A protein surface that mixes small nonpolar patches with charged side chains poses a double problem: a binder has to cover the patches without stranding the charges away from water or a partner. The site on this target, a DUF4440 domain-containing protein from Hyphomicrobiales, was such a surface, a helical face bordered by strand and loop residues.

The target sequence was: MMSERKDAGAEADALLTLLRMQEEELLAADQRASPEKVTELLADDFIEFARSGGIHDRDQTIAALARERTKHVRKASDFRVSLLGEGVALLTYRSTRQSPLDLEEQHSLRSSVWVRVQGRWRMRFPRARRAVSRWW

The binder, a nanobody, started as: QVQLQESGGGLVQAGGSLRLSCAASGSTIDDYLMGWYRQAPGKQRELVAHSYEGSLTYYADSVKGRFTISRDNAKNTVYLQMNSLKPEDTAVYYCNAADFSSPPRIEMYWGQGTQVTVSS

This is the structural model for those sequences.
């Protein structure tokens, strides 16, 4: 049996997979609409910058997600994770969103800060920036 | 500290199925990220699948649609159902538990591995 004494590759796989799975739940229309699921995924002191220009806390974000009516198809790729310190991780990825009414995909480069609280990783802060398609 | 013991490997013809089991002892698996990795001779170990909290799963592209990871927390056991097996699935399969309780460290616990051989 080959020794995994250092485990660096498996550790990176584990953290990336965990945070990717949780991020993808927040991208899925049915999961993001569930207040119970979103409460599990967001830190108590979560904030985000809303598209309306305001700052939303966790409860406001949960309420906004529950009111969302458009069933966008969201996909994510190019996930990367970096540990920033004890119990703090940065996740980055490309997101695409396609409205049922528009054939063009909308691309965003996204990041989120995740923190470990009481045995769970919870999102502390998300950020998105609209990207043009491939720039090429 | 969790100890992991795999079973269910063996020789199977291409197109066949196997079900791997990973019995855990010493600690419950409830809060671990449980996973299956595999290593073919001369190749680096690769992730096959992860299971977290009973319902969250992740699969490598090479096995998606053919393999299913599941867990039974009451039996403290994780499974890998492998269908439509191909010769390139031949490898030693390792069960893994990842413990995130002491960040930034991720404590990794491994079984001893079970051989899966898929003949053409």
């Amino acid at each position: 049996m080959m020794s995994e004494r250092k485990d660096a590759g498996a550790e990176a796989d584990a953290l990336l997979t965990l945070l990717r799975m949780q991020e993808e739940e927040l991208l899925a229309a049915d999961q993001r609409a569930s207040p119970e699921k979103v409460t599990e995924l967001l830190a108590d002191d979560f904030i985000e910058f809303a598209r309306s220009g305001g700052i939303h806390d966790r409860d406001q974000t949960i309420a906004a997600l529950a009111r969302e009516r458009t069933k966008h198809v969201r996909k994510a790729s190019d996930f990367r994770v970096s540990l920033l310190g004890e119990g703090v991780a940065l996740l980055t990825y490309r997101s695409t969103r396609q409205s049922p009414l528009d054939l063009e995909e909308q691309h965003s480069l996204r990041s989120s800060v995740w923190v470990r609280v009481q045995g769970r990783w919870r999102m502390r802060f998300p950020r998105a920036r609209r990207a043009v398609s491939r720039w090429w | 500290q969790v100890q992991l013991q795999e079973s269910g490997g063996g020789l199977v013809q291409a197109g066949g199925s196997l079900r791997l089991s990973c019995a855990a002892s010493g600690s419950t698996i409830d809060d671990y990220l449980m996973g299956w990795y595999r290593q073919a001779p001369g190749k680096q170990r690769e992730l096959v699948a992860h299971s977290y909290e009973g319902s969250l799963t992740y699969y490598a592209d090479s096995v998606k649609g053919r393999f299913t990871i599941s867990r039974d927390n009451a039996k403290n056991t994780v499974y890998l159902q492998m269908n439509s097996l191909k010769p390139e699935d031949t490898a030693v399969y390792y069960c893994n538990a990842a413990d995130f309780s002491s960040p930034p460290r991720i404590e990794m616990y491994w079984g001893q591995g079970t051989q899966v051989t898929v003949s053409s």

Residues were numbered sequentially along each chain, not by an antibody scheme. All structures, and all verdicts on whether mutations strengthened, weakened or maintained binding, came from computation rather than experiment. Each candidate was built from and compared with the current lead, initially the starting design.

The first candidate carried E53K and Y58R in the binder's CDR2. E53 had formed a salt bridge with target R120, and Y58 had rested on target T17, R20 and M21. The predicted effect was positive, and both mutations entered the current lead. K53 found no stable partner, while R58 lay against target L16 and hydrogen-bonded to T17 and the D13 backbone. Those bonds may have helped, but neither mutation was tested alone.

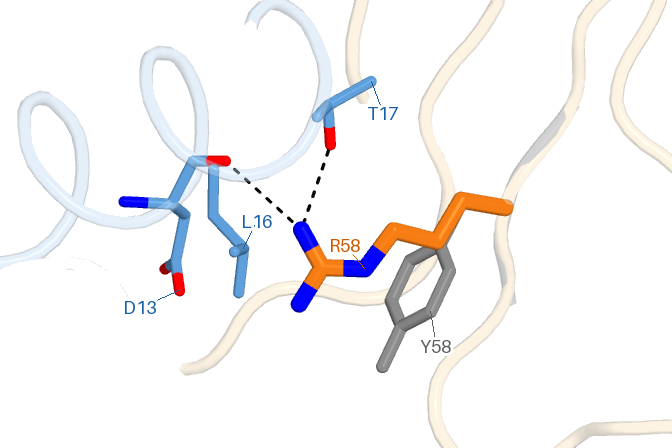
Y58R is shown with the old binder overlaid on the new pose, the old side chain gray, the new one orange and target D13, L16 and T17 blue. Throughout, dashed lines are the polar contacts of just the one model drawn; the text counts only contacts that most of the models share.

In CDR3, F100L replaced a ring that covered target A14 and L18, and S102D a serine that grazed target R116. This candidate came out behind in the prediction. L100 reached only L18, and D102 made no lasting contact. Poorer coverage of the nonpolar patch and an unpaired charge were both plausible costs.

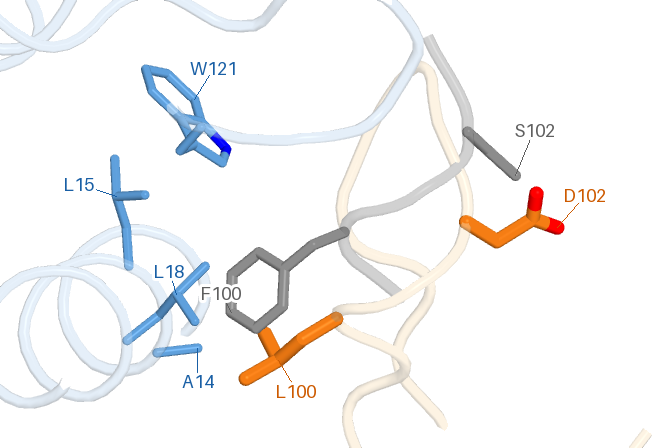
F100L and S102D are shown with target A14, L15, L18 and W121.

L56R in CDR2 came with M108L in CDR3. L56 had touched target M21, and M108 target A10 and E11. The pair was predicted to boost binding and was carried into the current lead. R56 kept the M21 contact and formed salt bridges with target E24 and E25, while L108 added contact with target D7. Arginine probably suited its spot, offering a hydrocarbon stem to methionine and a positive tip to the acids.

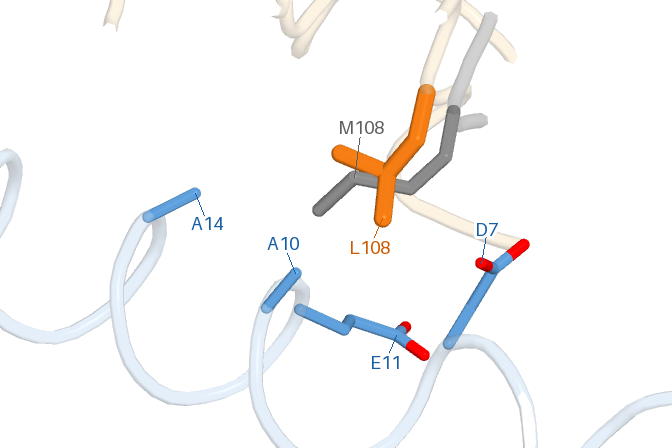
M108L is shown with target D7, A10, E11 and A14.

R58F and L108N followed. R58 had contacted target D13, L16 and T17, near the like-charged R20, and L108 had lain across target D7, A10 and E11. The predicted effect was negative. F58 touched only R20, and N108 only A10. A polar amide may have been a poor substitute for leucine's nonpolar surface.

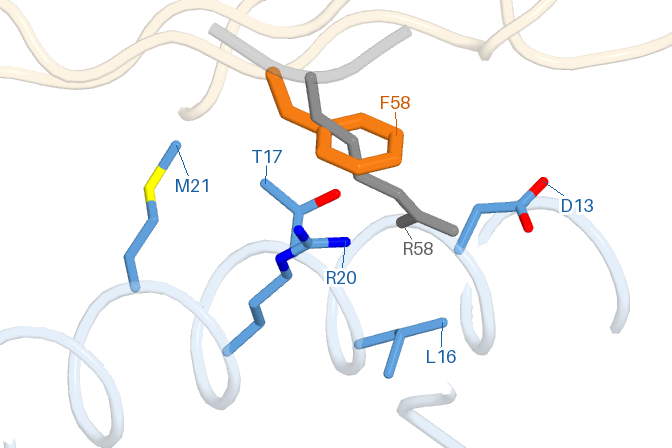
R58F appears beside target D13, L16, T17, R20 and M21.

R58P removed the same arginine, while P104L replaced a CDR3 proline whose backbone hydrogen-bonded to target R116. The candidate came out about level in the prediction, and the current lead stayed. P58 rested on target T17, and L104 kept the backbone bond. The arginine's hydrogen bonds seemed dispensable.

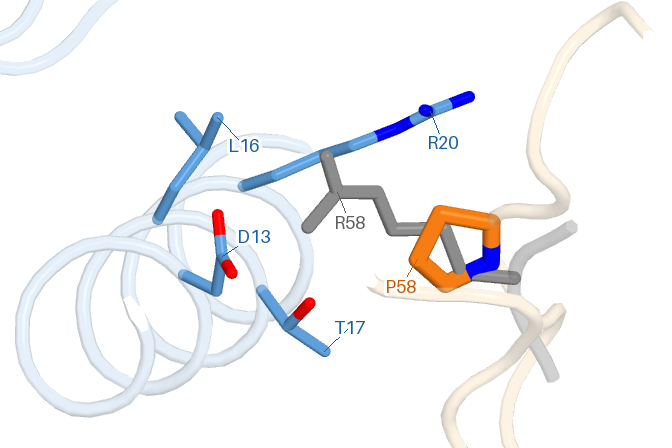
R58P appears beside target D13, L16, T17 and R20.

L33W changed a CDR1 leucine seated on target A14 and T17, and S101D a CDR3 serine that brushed target R116 and G119. Together they were predicted to diminish binding greatly. No reliable arrangement of the complex emerged, so contacts could not explain the loss, though tryptophan may have been too large to fit against the helix.

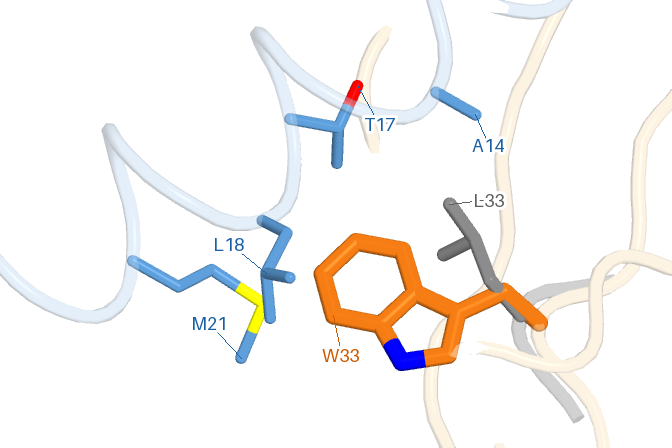
L33W is drawn with target A14, T17, L18 and M21.

Next came R56K and F100I. R56 had engaged target M21, E24 and E25, while F100 had covered target A14 and L18 and bonded through its backbone to R116. The predicted effect was roughly neutral, and neither was kept. K56 retained only M21, and I100 only L18. Binder I106 now reached target A14, perhaps compensating, but the contacts did not explain why losing the salt bridges cost so little.

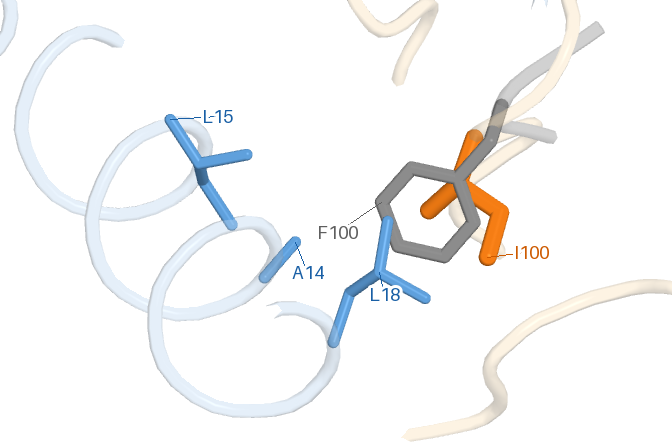
F100I is drawn with target A14, L15 and L18.

S102R altered a serine whose backbone bonded to target R116, and L108F the leucine on target D7, A10 and E11. In the prediction this candidate fell behind. R102 had no steady partner, whereas F108 kept the leucine's contacts and added target A14, as binder I106 left target L15. The lost bond or crowding by the ring may have outweighed the added contact.

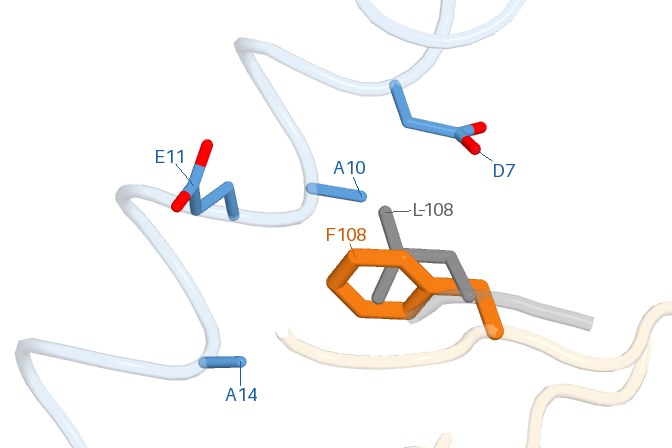
L108F is shown against target D7, A10, E11 and A14.

Y52V replaced a CDR2 tyrosine lying on target L18 and M21, and A98L a CDR3 alanine that just reached target A14. The predicted effect was strongly negative. V52 held only M21, while L98 pressed against target E11 and A14. Valine was probably too short to span the patch, and the added bulk at 98 may have displaced neighbors.

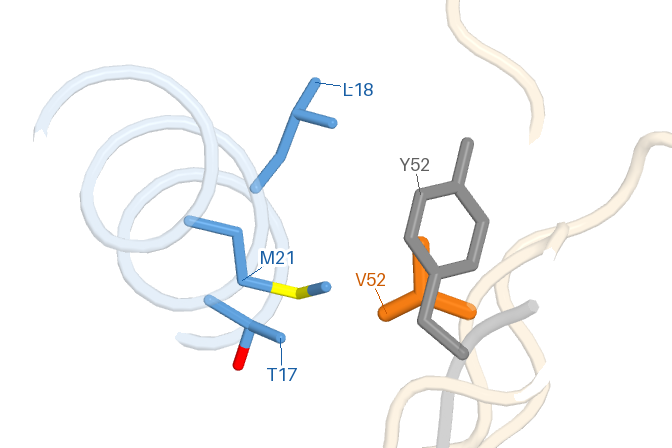
Y52V is shown against target T17, L18 and M21.

R58Y and L108M restored starting residues in place of the arginine on target D13, L16 and T17 and the leucine on target D7, A10 and E11. Binding was predicted to stay about the same, and the current lead was retained. Y58 leaned on target R20, and M108 on A10 and E11. This hinted that the earlier gains owed more to E53K and L56R.

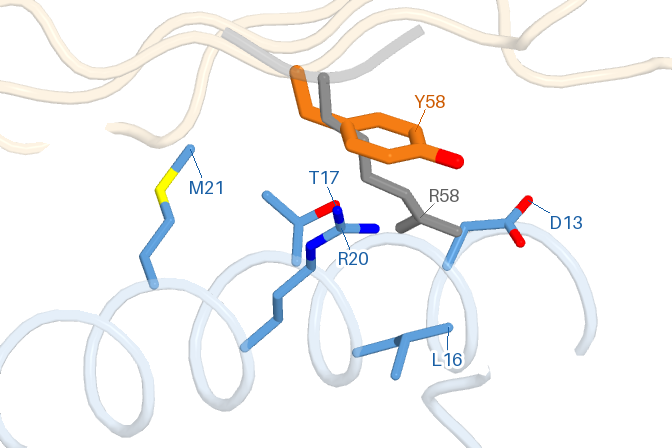
R58Y appears with target D13, L16, T17, R20 and M21.

Another candidate combined L33W, at the contact with target A14 and T17, and P104W, at the backbone bond to target R116. It came out far behind in the prediction, with no trustworthy model of the complex. Both candidates bearing W33 had ended this way, casting suspicion on its size without clearing the accompanying mutations.

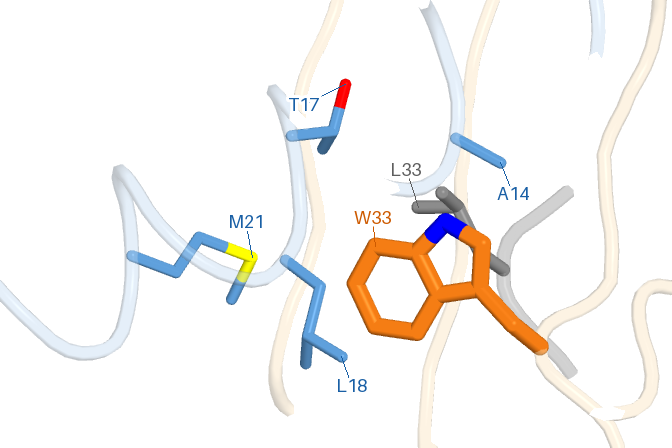
L33W appears with target A14, T17, L18 and M21.

F100M and S102E changed the ring on target A14 and L18 and a nearby serine, both residues having backbone bonds to target R116. They were predicted to diminish binding. M100 touched only L18, and E102 formed a salt bridge with target R120. The binder shifted and its Y52 lost L18, so the new charge pair apparently failed to repay the lost packing and backbone bonds.

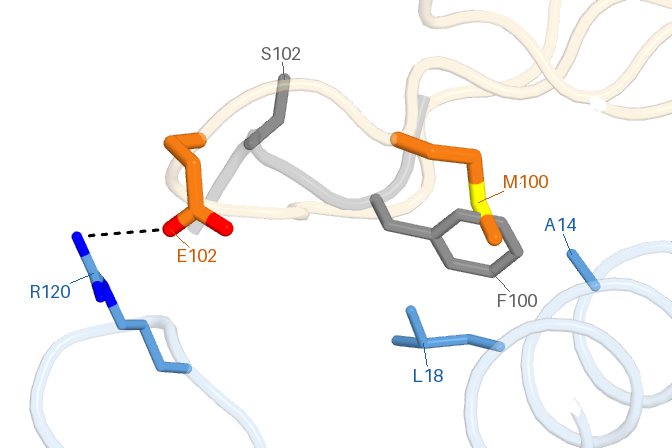
F100M and S102E are shown with target A14, L18 and R120, the old binder overlaid on the new pose.

R58G replaced the arginine on target D13, L16 and T17, and S101G the serine skimming target R116 and G119. A large negative effect was predicted. Neither glycine held a contact, and binder Y37 and H50 slipped off target D13. Since proline and tyrosine had been tolerated at 58, added backbone flexibility was a likelier cause than the loss of arginine itself.

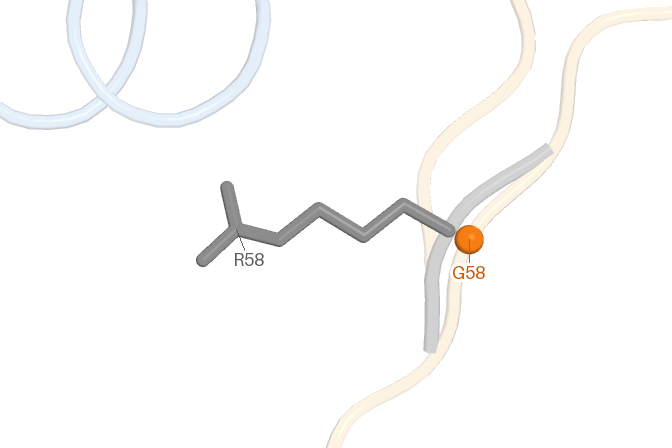
R58G is shown with the old binder overlaid on the new pose and no target residue near enough to draw.

R56L and L108N altered both ends of the helical contact, where R56 had met target M21, E24 and E25, and L108 target D7, A10 and E11. The prediction put this candidate far behind and could not place it confidently. Weakening both ends at once may have cost more than weakening either.

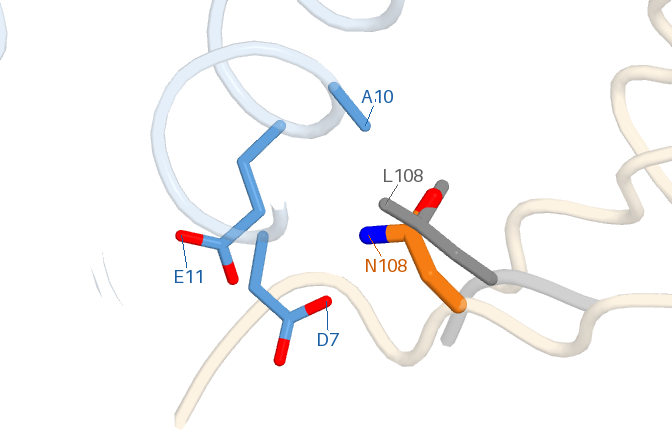
L108N is drawn with target D7, A10 and E11.

F100I was then paired with L108N, changing the ring on target A14 and L18 and the leucine on target D7, A10 and E11. The predicted effect was negative. I100 kept only L18, and N108 only A10. Because F100I had been tolerated alongside R56K, asparagine was the likelier liability.

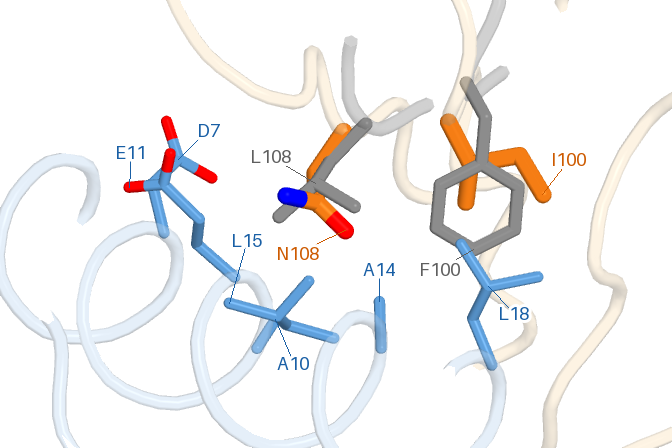
F100I and L108N are drawn with target D7, A10, E11, A14, L15 and L18.

H50R changed a CDR2 histidine that touched target D13 and hydrogen-bonded to T17, and F100L the ring over target A14 and L18. These were predicted to diminish binding sharply. R50 bonded to both of the histidine's partners, and L100 kept the ring's nonpolar contacts but lost the backbone bond to target R116. The binder shifted, and its Y37, Y52 and R58 lost packing, suggesting that the long arginine fitted only at its neighbors' expense.

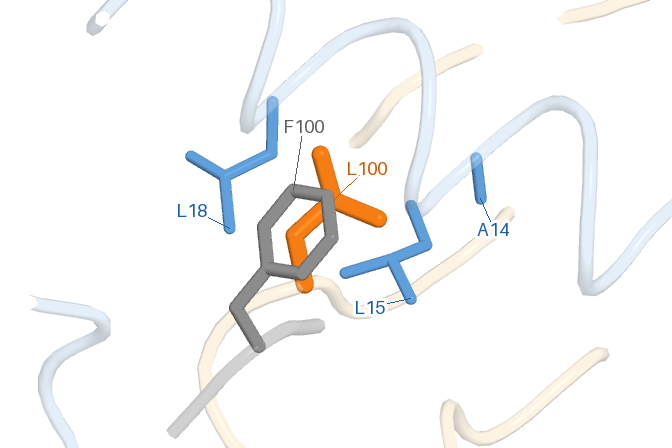
F100L is shown beside target A14, L15 and L18.

R58S replaced the arginine lying on target D13, L16 and T17 near R20, and P104R the proline bonded to target R116. This candidate came out ahead in the prediction and became the current lead. S58 hydrogen-bonded to R20, R104 formed a salt bridge with target E86, and binder P103 took up a backbone bond to R116. Relief of like-charge repulsion and the new charge pair could each have contributed.

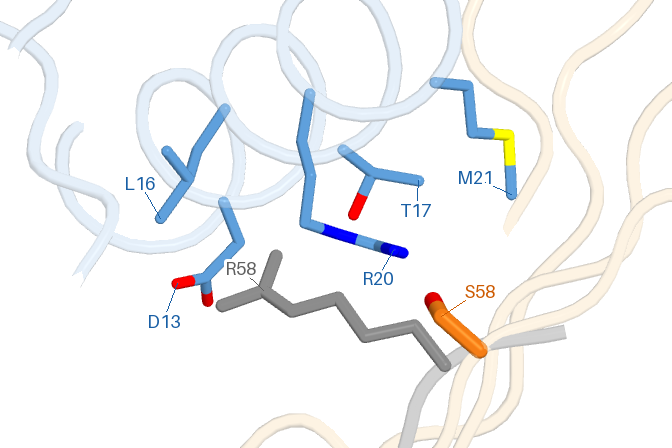
R58S is shown beside target D13, L16, T17, R20 and M21.

Y52F altered the tyrosine on target L18 and M21, and L108I the leucine on target D7, A10 and E11. The predicted effect was about neutral, so neither was adopted. Both new side chains kept the same partners, suggesting that the tyrosine's hydroxyl and the leucine's exact branching mattered little.

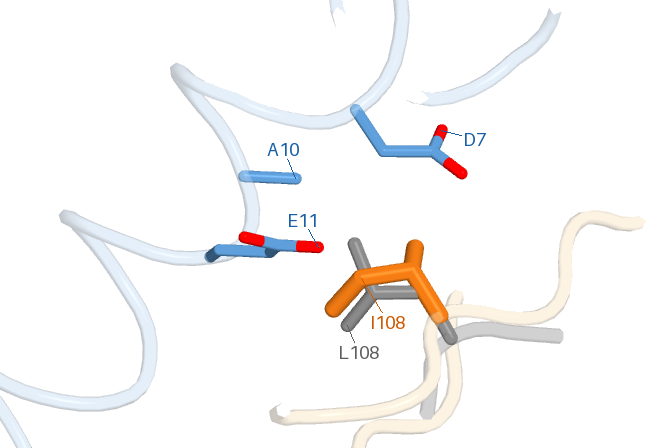
L108I appears with target D7, A10 and E11.

The best design overall carried E53K, L56R, Y58S, P104R and M108L. It came out far ahead of the start in the prediction, with a confidently modelled interface.

Its sequence was: QVQLQESGGGLVQAGGSLRLSCAASGSTIDDYLMGWYRQAPGKQRELVAHSYKGSRTSYADSVKGRFTISRDNAKNTVYLQMNSLKPEDTAVYYCNAADFSSPRRIELYWGQGTQVTVSS

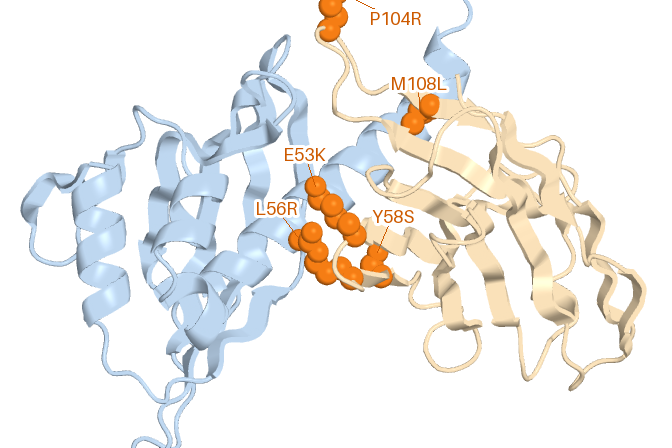
The whole final complex is shown with the target pale blue, the binder pale orange and side chains that differ from the start as orange spheres.

The predictions favored a binder that covered the target helix with closely fitting side chains. At the center, binder L33 sat on target A14 and T17, binder H50 hydrogen-bonded to T17, and aromatic rings at binder 52 and 100 covered target A14, L18 and M21, although isoleucine at 100 was tolerated in one pairing. Over target D7, A10 and E11, binder 108 suited a medium-sized nonpolar residue such as leucine, isoleucine or methionine. Binder I106 and the framework residues Y37, R45, L47 and W110 completed that part of the interface.

At the rim, the predictions favored arginine at binder 56 and 104, facing target E25 and E86, a small polar residue at binder 58 beside target R20, and a CDR3 backbone able to hydrogen-bond to target R116. They disfavored binders with tryptophan at 33, arginine at 50, valine at 52 together with leucine at 98, glycines at 58 and 101, a charge at 102, or asparagine or phenylalanine at 108. Because mutations always came in pairs, each preference at a single position remained an inference.